Biochemist: The target is tungsten formylmethanofuran dehydrogenase subunit D (FwdD-1) from Archaeoglobales: MMMRFSKFLKVEADIVVARHALVMDETKSKAEPVIFLHPEFAKRSGVKEGDVVEVEANGRTVKLRAKLSENAPENGGIMPNGIFASYLTGFDGFKRFKANIEVAEGEPTSFEEILEKIKG

The starting minibinder is: NRLLRYLSFEEMGNLADLVRELRKMGVSRAEIGEVVKKLAEEIVRGYSEAARELVASMSSEEVLQDVEEFAN

This is the structural model for those sequences.
């Protein structure tokens, strides 16, 4: 009979790629594996600030650290304009895309890992 | 610029932005070229045979040079 709570494990999100809106000039935030989720989206999706989330788009997947931003789309989040967003979009894209988000275990995808994923 | 025969200004701009980002992170020129060539190959995968053949024939250094030329 009873299902586990799989309904909170994967949620579709609207992702906007931000150039500098949430990125400090003095940091290397473009290379940080982070996503800034709208608080209401995070609440509905069971994601807490600091959680690691698996983000999947275009057949590609990375793990990112979730942070919160009221400036994000209400149905998703903002990613820095960097290598993690570029990997997910496949470089065709606009600065917006749809992704699936799910709370994950482990650590965010490292910079070295993403370079290896791109190289194949 | 060989890549501009088949890649749009937007696609080239995205590659140029990535090159700048990888340089800031301290990635070697050789590795930057490898990454950028793989991405150019991915971009042209659904394009004409001529586009796919061009990118396949270019070395990683040649691809990087064309992206850098566009950025300047």
């Amino acid at each position: 009979m009873m299902m586990r709570f799989s309904k909170f494990l994967k949620v579709e999100a609207d992702i906007v790629v931000a150039r500098h809106a949430l990125v400090m000039d003095e940091t290397k935030s473009k290379a940080e594996p982070v996503i800034f989720l709208h608080p209401e989206f995070a609440k509905r999706s069971g994601v807490k600030e600091g959680d690691v989330v698996e983000v999947e788009a275009n057949g590609r997947t990375v793990k990112l650290r979730a942070k919160l931003s009221e400036n994000a789309p209400e149905n998703g989040g903002i990613m820095p304009n960097g290598i993690f967003a570029s990997y997910l979009t496949g470089f065709d894209g606009f600065k917006r895309f749809k992704a699936n988000i799910e709370v994950a275990e482990g650590e965010p995808t490292s910079f070295e890992e993403i370079l290896e994923k791109i190289k194949g | 610029n060989r890549l501009l025969r088949y890649l749009s200004f937007e696609e080239m701009g995205n590659l140029a932005d990535l090159v700048r980002e990888l340089r800031k992170m301290g990635v070697s020129r050789a590795e930057i070229g490898e990454v950028v060539k793989k991405l150019a190959e991915e971009i042209v995968r659904g394009y004409s045979e001529a586009a796919r053949e061009l990118v396949a024939s270019m070395s990683s250094e040649e691809v990087l040079q064309d992206v850098e030329e566009f950025a300047n």

Structural biologist: Every structure and binding outcome here is computed rather than measured.

Biochemist: Tell me what E21H/V35L in the binder does to affinity.

Structural biologist: It lowers predicted affinity. Helix 2 loses an acid and helix 3 gains bulk, but neither this design nor the start docks reliably, so contacts offer no explanation. The start remains the working design.

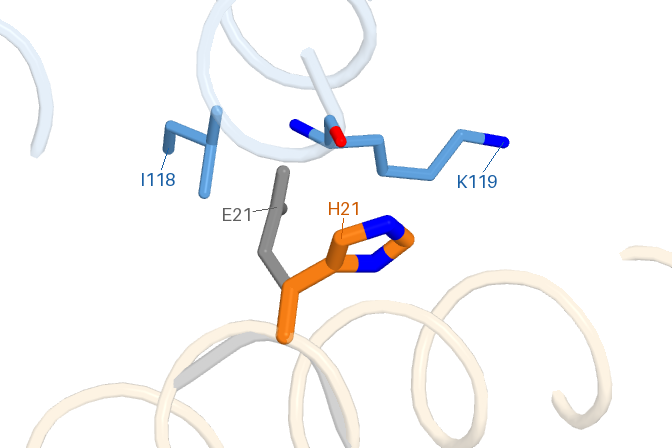
E21H near target I118 and K119, with the old binder overlaid on the new pose, the old side chain gray, the new orange and target residues blue. Here and below, any dashes link polar atoms that lie close in one sampled model; a bond that most other predictions lack is treated as absent in the text.

Biochemist: Imagine the working design with only K38R changed. How does its affinity compare?

Structural biologist: It is predicted to be comparable. Arginine preserves the positive charge on helix 3, and the binder's placement stays uncertain. The lysine is kept.

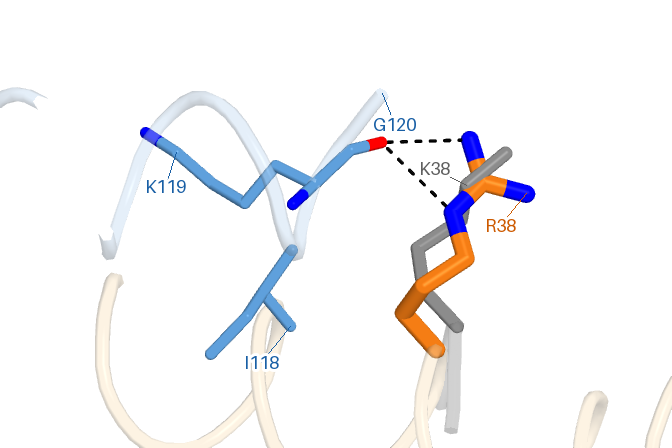
K38R with target I118, K119 and G120.

Biochemist: True or false: K24L/E42L changes binding very little.

Structural biologist: True, as modelled. Leucines replace charged residues on helices 2 and 3 without producing a trustworthy binding mode, and neither is retained.

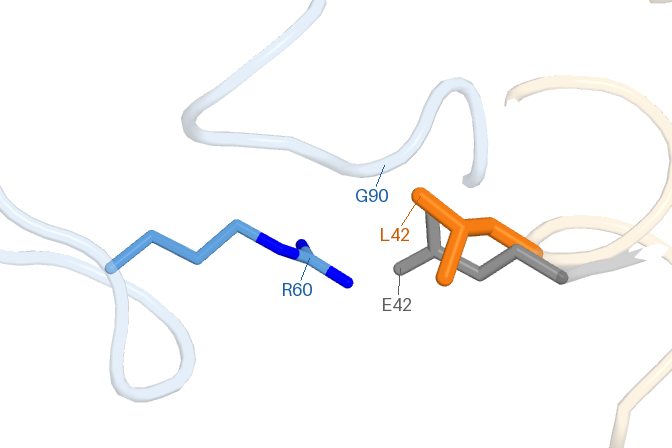
E42L beside target R60 and G90.

Biochemist: Comment on whether V35P/I43Q favours or disfavours binding.

Structural biologist: It disfavours predicted binding. Proline may disrupt helix 3, and glutamine removes hydrophobic surface, but without a dependable complex that is only chemical inference.

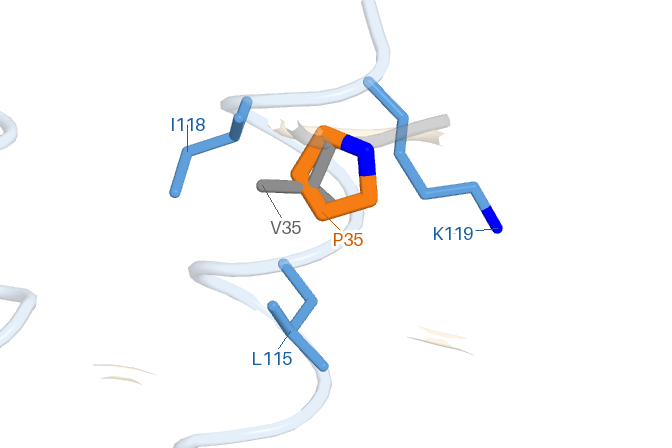
V35P with target L115, I118 and K119.

Biochemist: Does V35F weaken or strengthen binding?

Structural biologist: It weakens computed binding, again with no reliable contacts to interpret. Designs with leucine, proline or phenylalanine here all fare worse, which suggests that compact valine suits this helix 3 site.

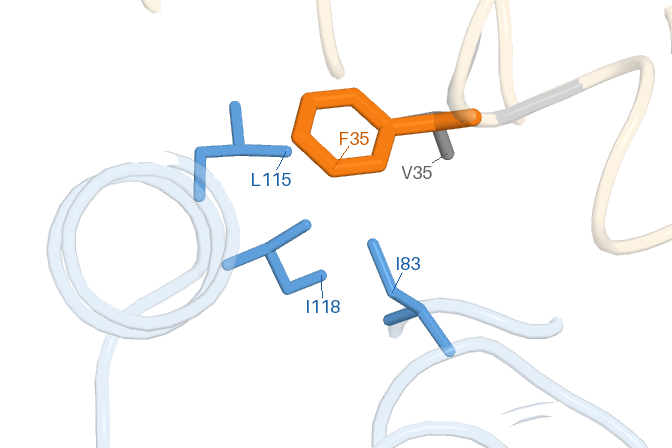
V35F near target I83, L115 and I118, with the old binder overlaid on the new pose.

Biochemist: What does E10R/E11A do to affinity?

Structural biologist: It raises predicted affinity, and the binder now has a well-defined placement. On helix 2, R10 rests against target F94 and A11 against target D92. Removing the glutamates plausibly relieves repulsion near that aspartate, though neither substitution can take the credit alone. This becomes the working design.

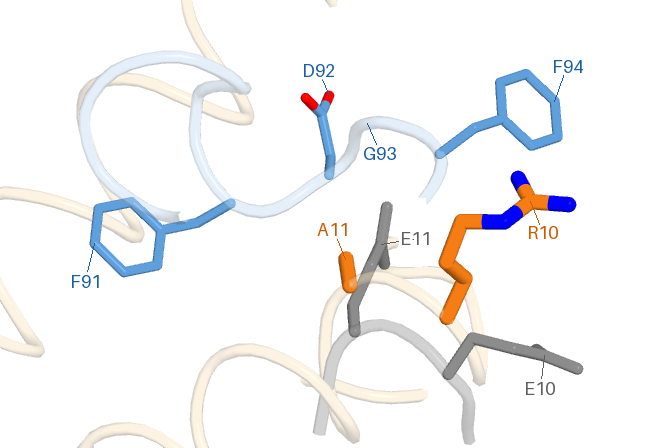
E10R/E11A along target F91, D92, G93 and F94.

Biochemist: Suppose that design also carries A11M/E31D. How does affinity compare?

Structural biologist: It is predicted to be lower. Beforehand, binder A11 touches target D92, and E31 on helix 3 forms a salt bridge with target K119. Afterwards the docking is too uncertain to show which substitution hurts, and both are dropped.

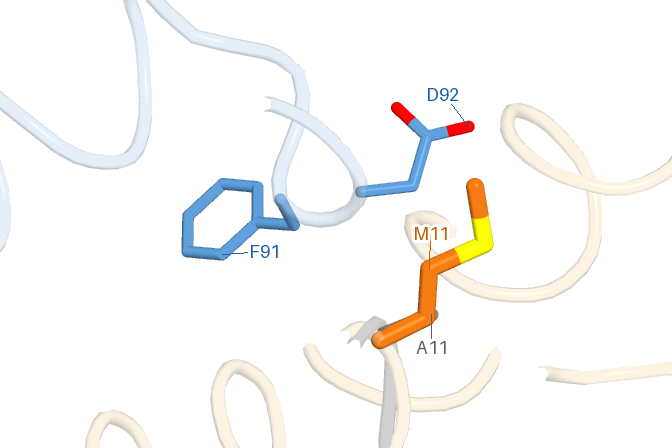
A11M near target F91 and D92, with the variant overlaid on the earlier design's pose.

Biochemist: True or false: L22M makes little difference to binding.

Structural biologist: False; predicted binding improves. Leucine on helix 2 contacts target F111, while methionine also reaches L115, perhaps because its longer, flexible chain adapts to that hydrophobic surface. Binder Y47 gains a hydrogen bond to target D92 too. L22M joins the working design.

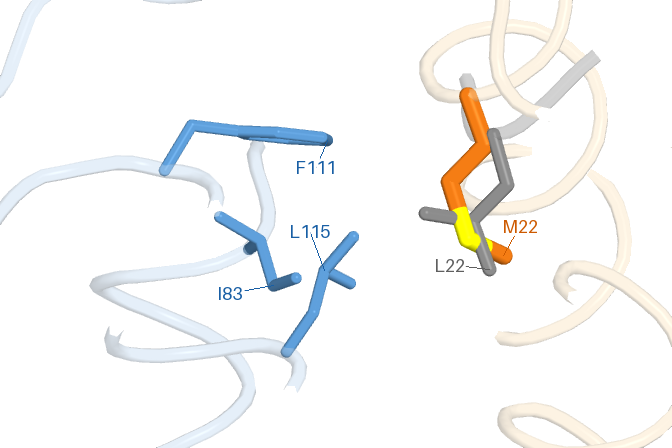
L22M with target I83, F111 and L115.

Biochemist: Is N14Y favourable or unfavourable for binding?

Structural biologist: Unfavourable, in the prediction. The helix 2 asparagine hydrogen-bonds to target K95 and the F91 backbone. Tyrosine trades these for a bond to target S86, while lying against N81, S86 and F91. Binder I43 and Y47 lose contact with target D92, and binder R45 approaches the similarly charged target R60. The large ring may be shifting the binder, and asparagine stays.

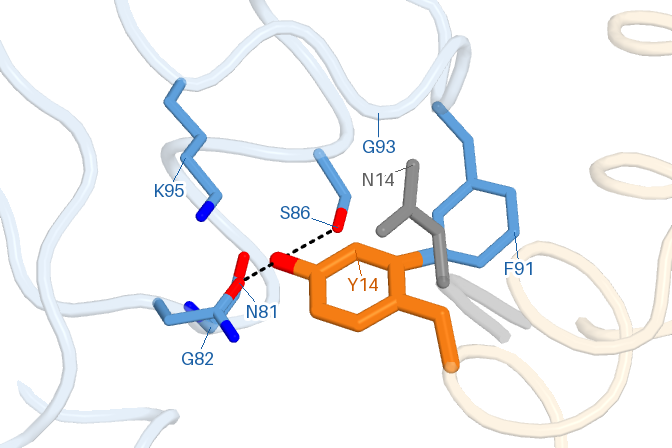
N14Y among target N81, S86, F91 and K95.

Biochemist: Does L39M strengthen or weaken binding?

Structural biologist: It greatly strengthens predicted binding. On helix 3, methionine keeps leucine's contacts with target F91 and I118 and adds I83, apparently filling the hydrophobic patch more completely. Binder R10 gains a hydrogen bond to the target D92 backbone, though binder Y47 loses its bond to that residue. Binder N14 now bonds to target S86 and shifts its packing from F91 to G93. L39M is carried forward.

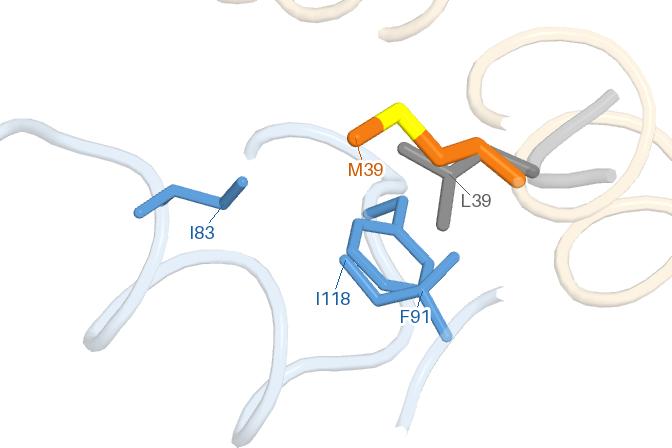
L39M with target I83, F91 and I118.

Biochemist: Tell me what A11M alone does to affinity now.

Structural biologist: It leaves computed affinity about the same. Either side chain touches target D92, so the extra length finds no new partner, and alanine stays. The earlier loss with A11M/E31D may depend on the pairing or on that weaker background.

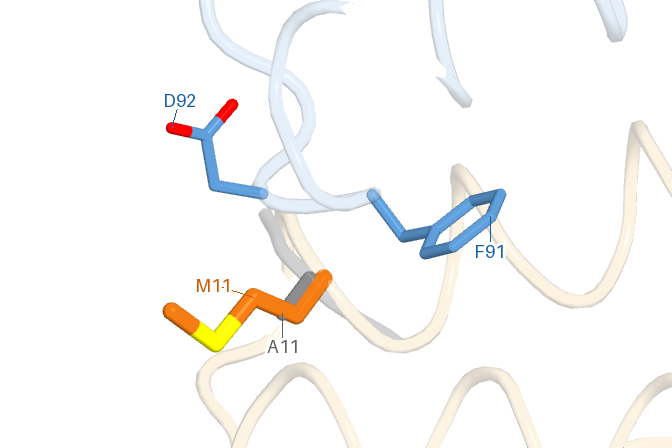
A11M beside target F91 and D92.

Biochemist: Picture a version differing from the working design only by E21V/E31D. What affinity do you expect?

Structural biologist: Roughly the same, as predicted. Binder E21 contacts target G82 and I83 and hydrogen-bonds to the I83 backbone. Valine instead touches target K30, while binder K24 picks up target T27, possibly compensating. Binder D31 preserves the salt bridge to target K119. Neither substitution is kept.

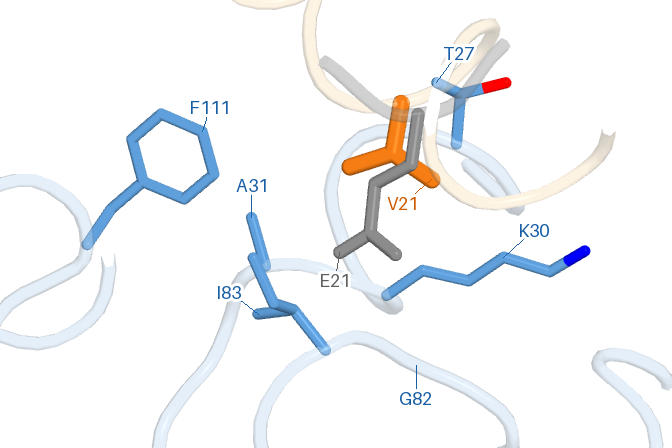
E21V near target T27, K30, G82 and I83.

Biochemist: True or false: E42D hardly alters binding.

Structural biologist: True in the model. The shorter acid on helix 3 gives up packing against target R60 and G90, but retains the R60 salt bridge and the F91 contact. That seems to be enough, though the working design keeps glutamate.

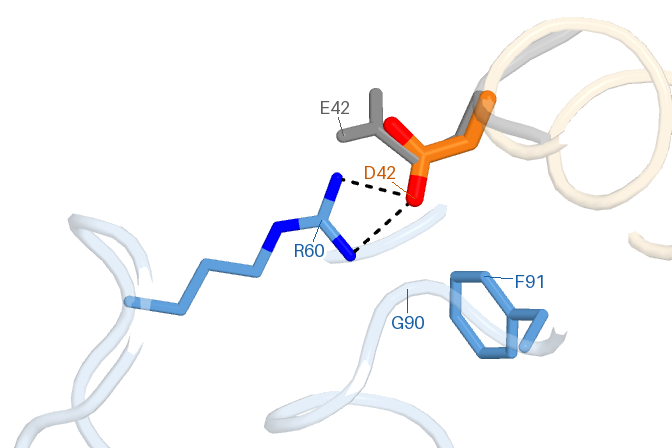
E42D with target R60, G90 and F91.

Biochemist: Does E31R favour or disfavour binding?

Structural biologist: It strongly disfavours predicted binding. Glutamate pairs with target K119 while sitting near the like-charged E116. Arginine reverses this, pairing with E116 and lying close to K119. Farther away, binder L18 loses target G82 and S86, and binder N14 repacks. I infer that the salt bridges are not interchangeable, because switching partners disturbs how the binder sits.

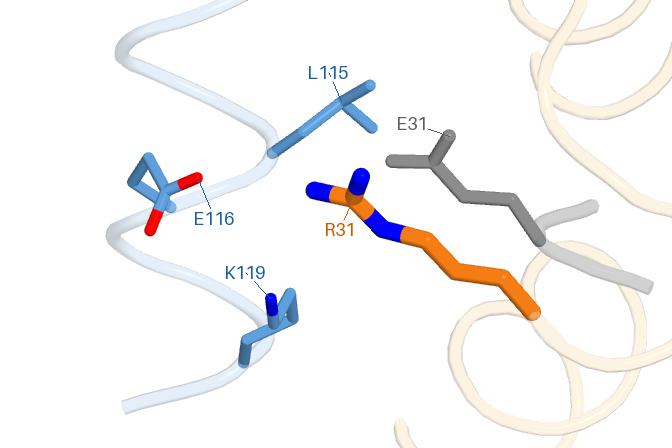
E31R with target L115, E116 and K119.

Biochemist: Is binding weaker or stronger with E21Q/M25I?

Structural biologist: Far weaker, by prediction. Binder Q21 touches target A31, I83 and F111 but lacks glutamate's backbone hydrogen bond. One turn along helix 2, I25 keeps methionine's contact with target F111 but exchanges A31 for E112. Binder R10, N14 and L18 also lose packing against target F94, G93 and G82, respectively, although binder D17 gains a salt bridge to target K30. Since the E21V design tolerates losing the same hydrogen bond, the wider rearrangement is a likelier cause.

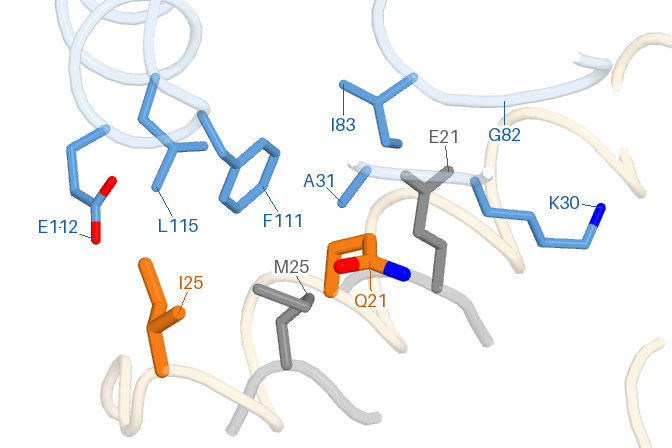
E21Q/M25I among target A31, I83, F111 and E112.

Biochemist: What is the effect of D17E on affinity?

Structural biologist: Predicted affinity is essentially unchanged. Aspartate on helix 2 only grazes target N81, whereas glutamate reaches far enough to hydrogen-bond. At the interface's edge, that bond may merely replace one to water. Aspartate stays.

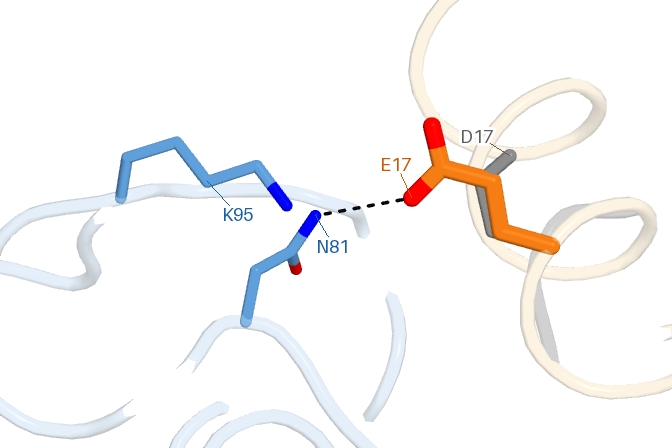
D17E near target N81 and K95.

Biochemist: Imagine L15K/L18H as the only difference. How does affinity compare?

Structural biologist: Modelled affinity is lower. On helix 2, L15 scarcely meets target F91, while lysine lies against it and bonds to its backbone. Binder H18 retains leucine's contacts with target G82, I83 and S86 and adds a bond to S86. However, binder N14 and E21 lose their bonds to the target backbone. Burying polar groups beside hydrophobic residues may cost more than the new bonds repay, though the substitutions cannot be judged separately.

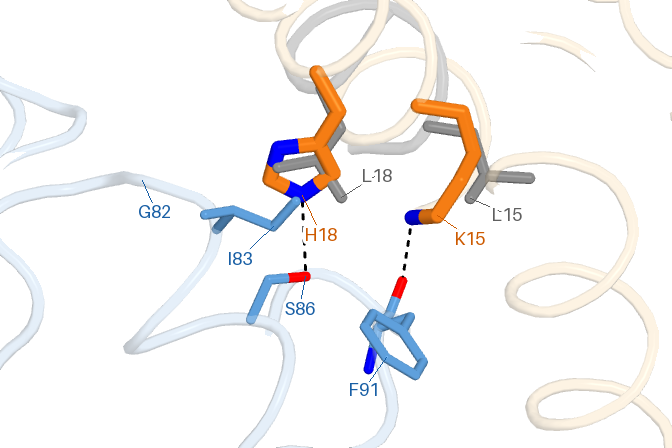
L15K/L18H with target G82, I83, S86 and F91.

Biochemist: True or false: M25Q leaves binding much as it is.

Structural biologist: True, as computed. Glutamine keeps the contact with target F111 but loses A31, and binder E21 slips away from target G82. An unbranched polar chain seems an adequate stand-in, but methionine is retained.

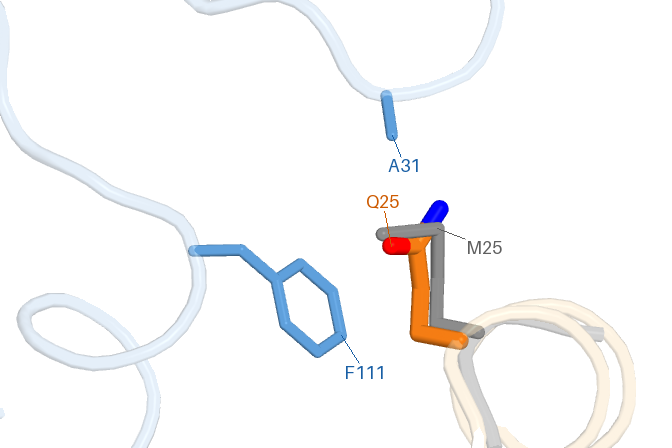
M25Q beside target A31 and F111.

Biochemist: Does M39V weaken or strengthen binding?

Structural biologist: It sharply weakens predicted binding. Valine keeps target F91 but no longer reaches I83 or I118. Binder R10 also loses its hold on target D92 and F94, and binder L18 loses target G82. The order of methionine over leucine, and over valine, suggests that reach matters here.

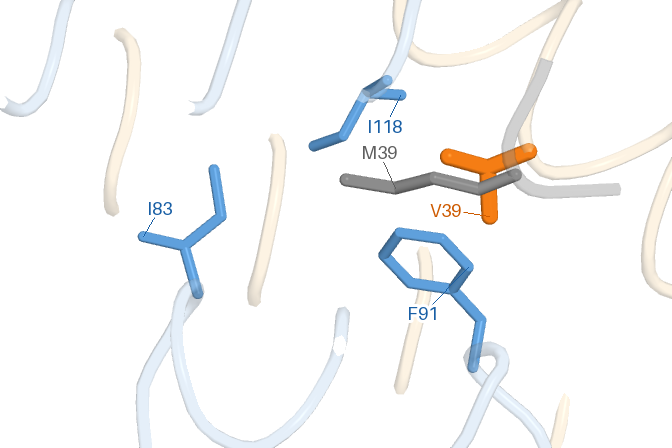
M39V with target I83, F91 and I118.

Biochemist: Which design comes out best overall?

Structural biologist: The one carrying E10R/E11A/L22M/L39M, which is predicted to bind far better than the start: NRLLRYLSFRAMGNLADLVREMRKMGVSRAEIGEVVKKMAEEIVRGYSEAARELVASMSSEEVLQDVEEFAN

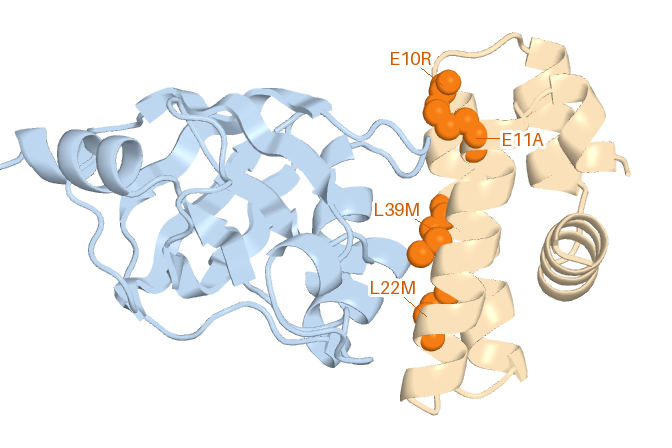
The final complex, with the target pale blue, the binder pale orange and side chains that differ from the start as orange spheres.

Biochemist: So what does this target want from a binder?

Structural biologist: The predictions favour flexible hydrophobic side chains over the target's I83, F91, F111, L115 and I118. That means methionine at binder position 39 above all, and also at 22, supported by L18 and V35.

Around that core, they favour binder R10 with A11 beside target D92, and N14 bonding to target S86 and the F91 backbone. Acids at binder positions 31 and 42 pair with target K119 and R60, and either length appears acceptable in the final background. Binder positions 11, 17 and 25 also allow some variation there.

They argue against a short side chain at binder position 39, a positive charge at 31, a large aromatic ring at 14 or 35, and glutamates at both 10 and 11, as well as the pairs L15K/L18H and E21Q/M25I. In these models, a new hydrogen bond or salt bridge is no guarantee of improvement, especially when established contacts are lost along the way.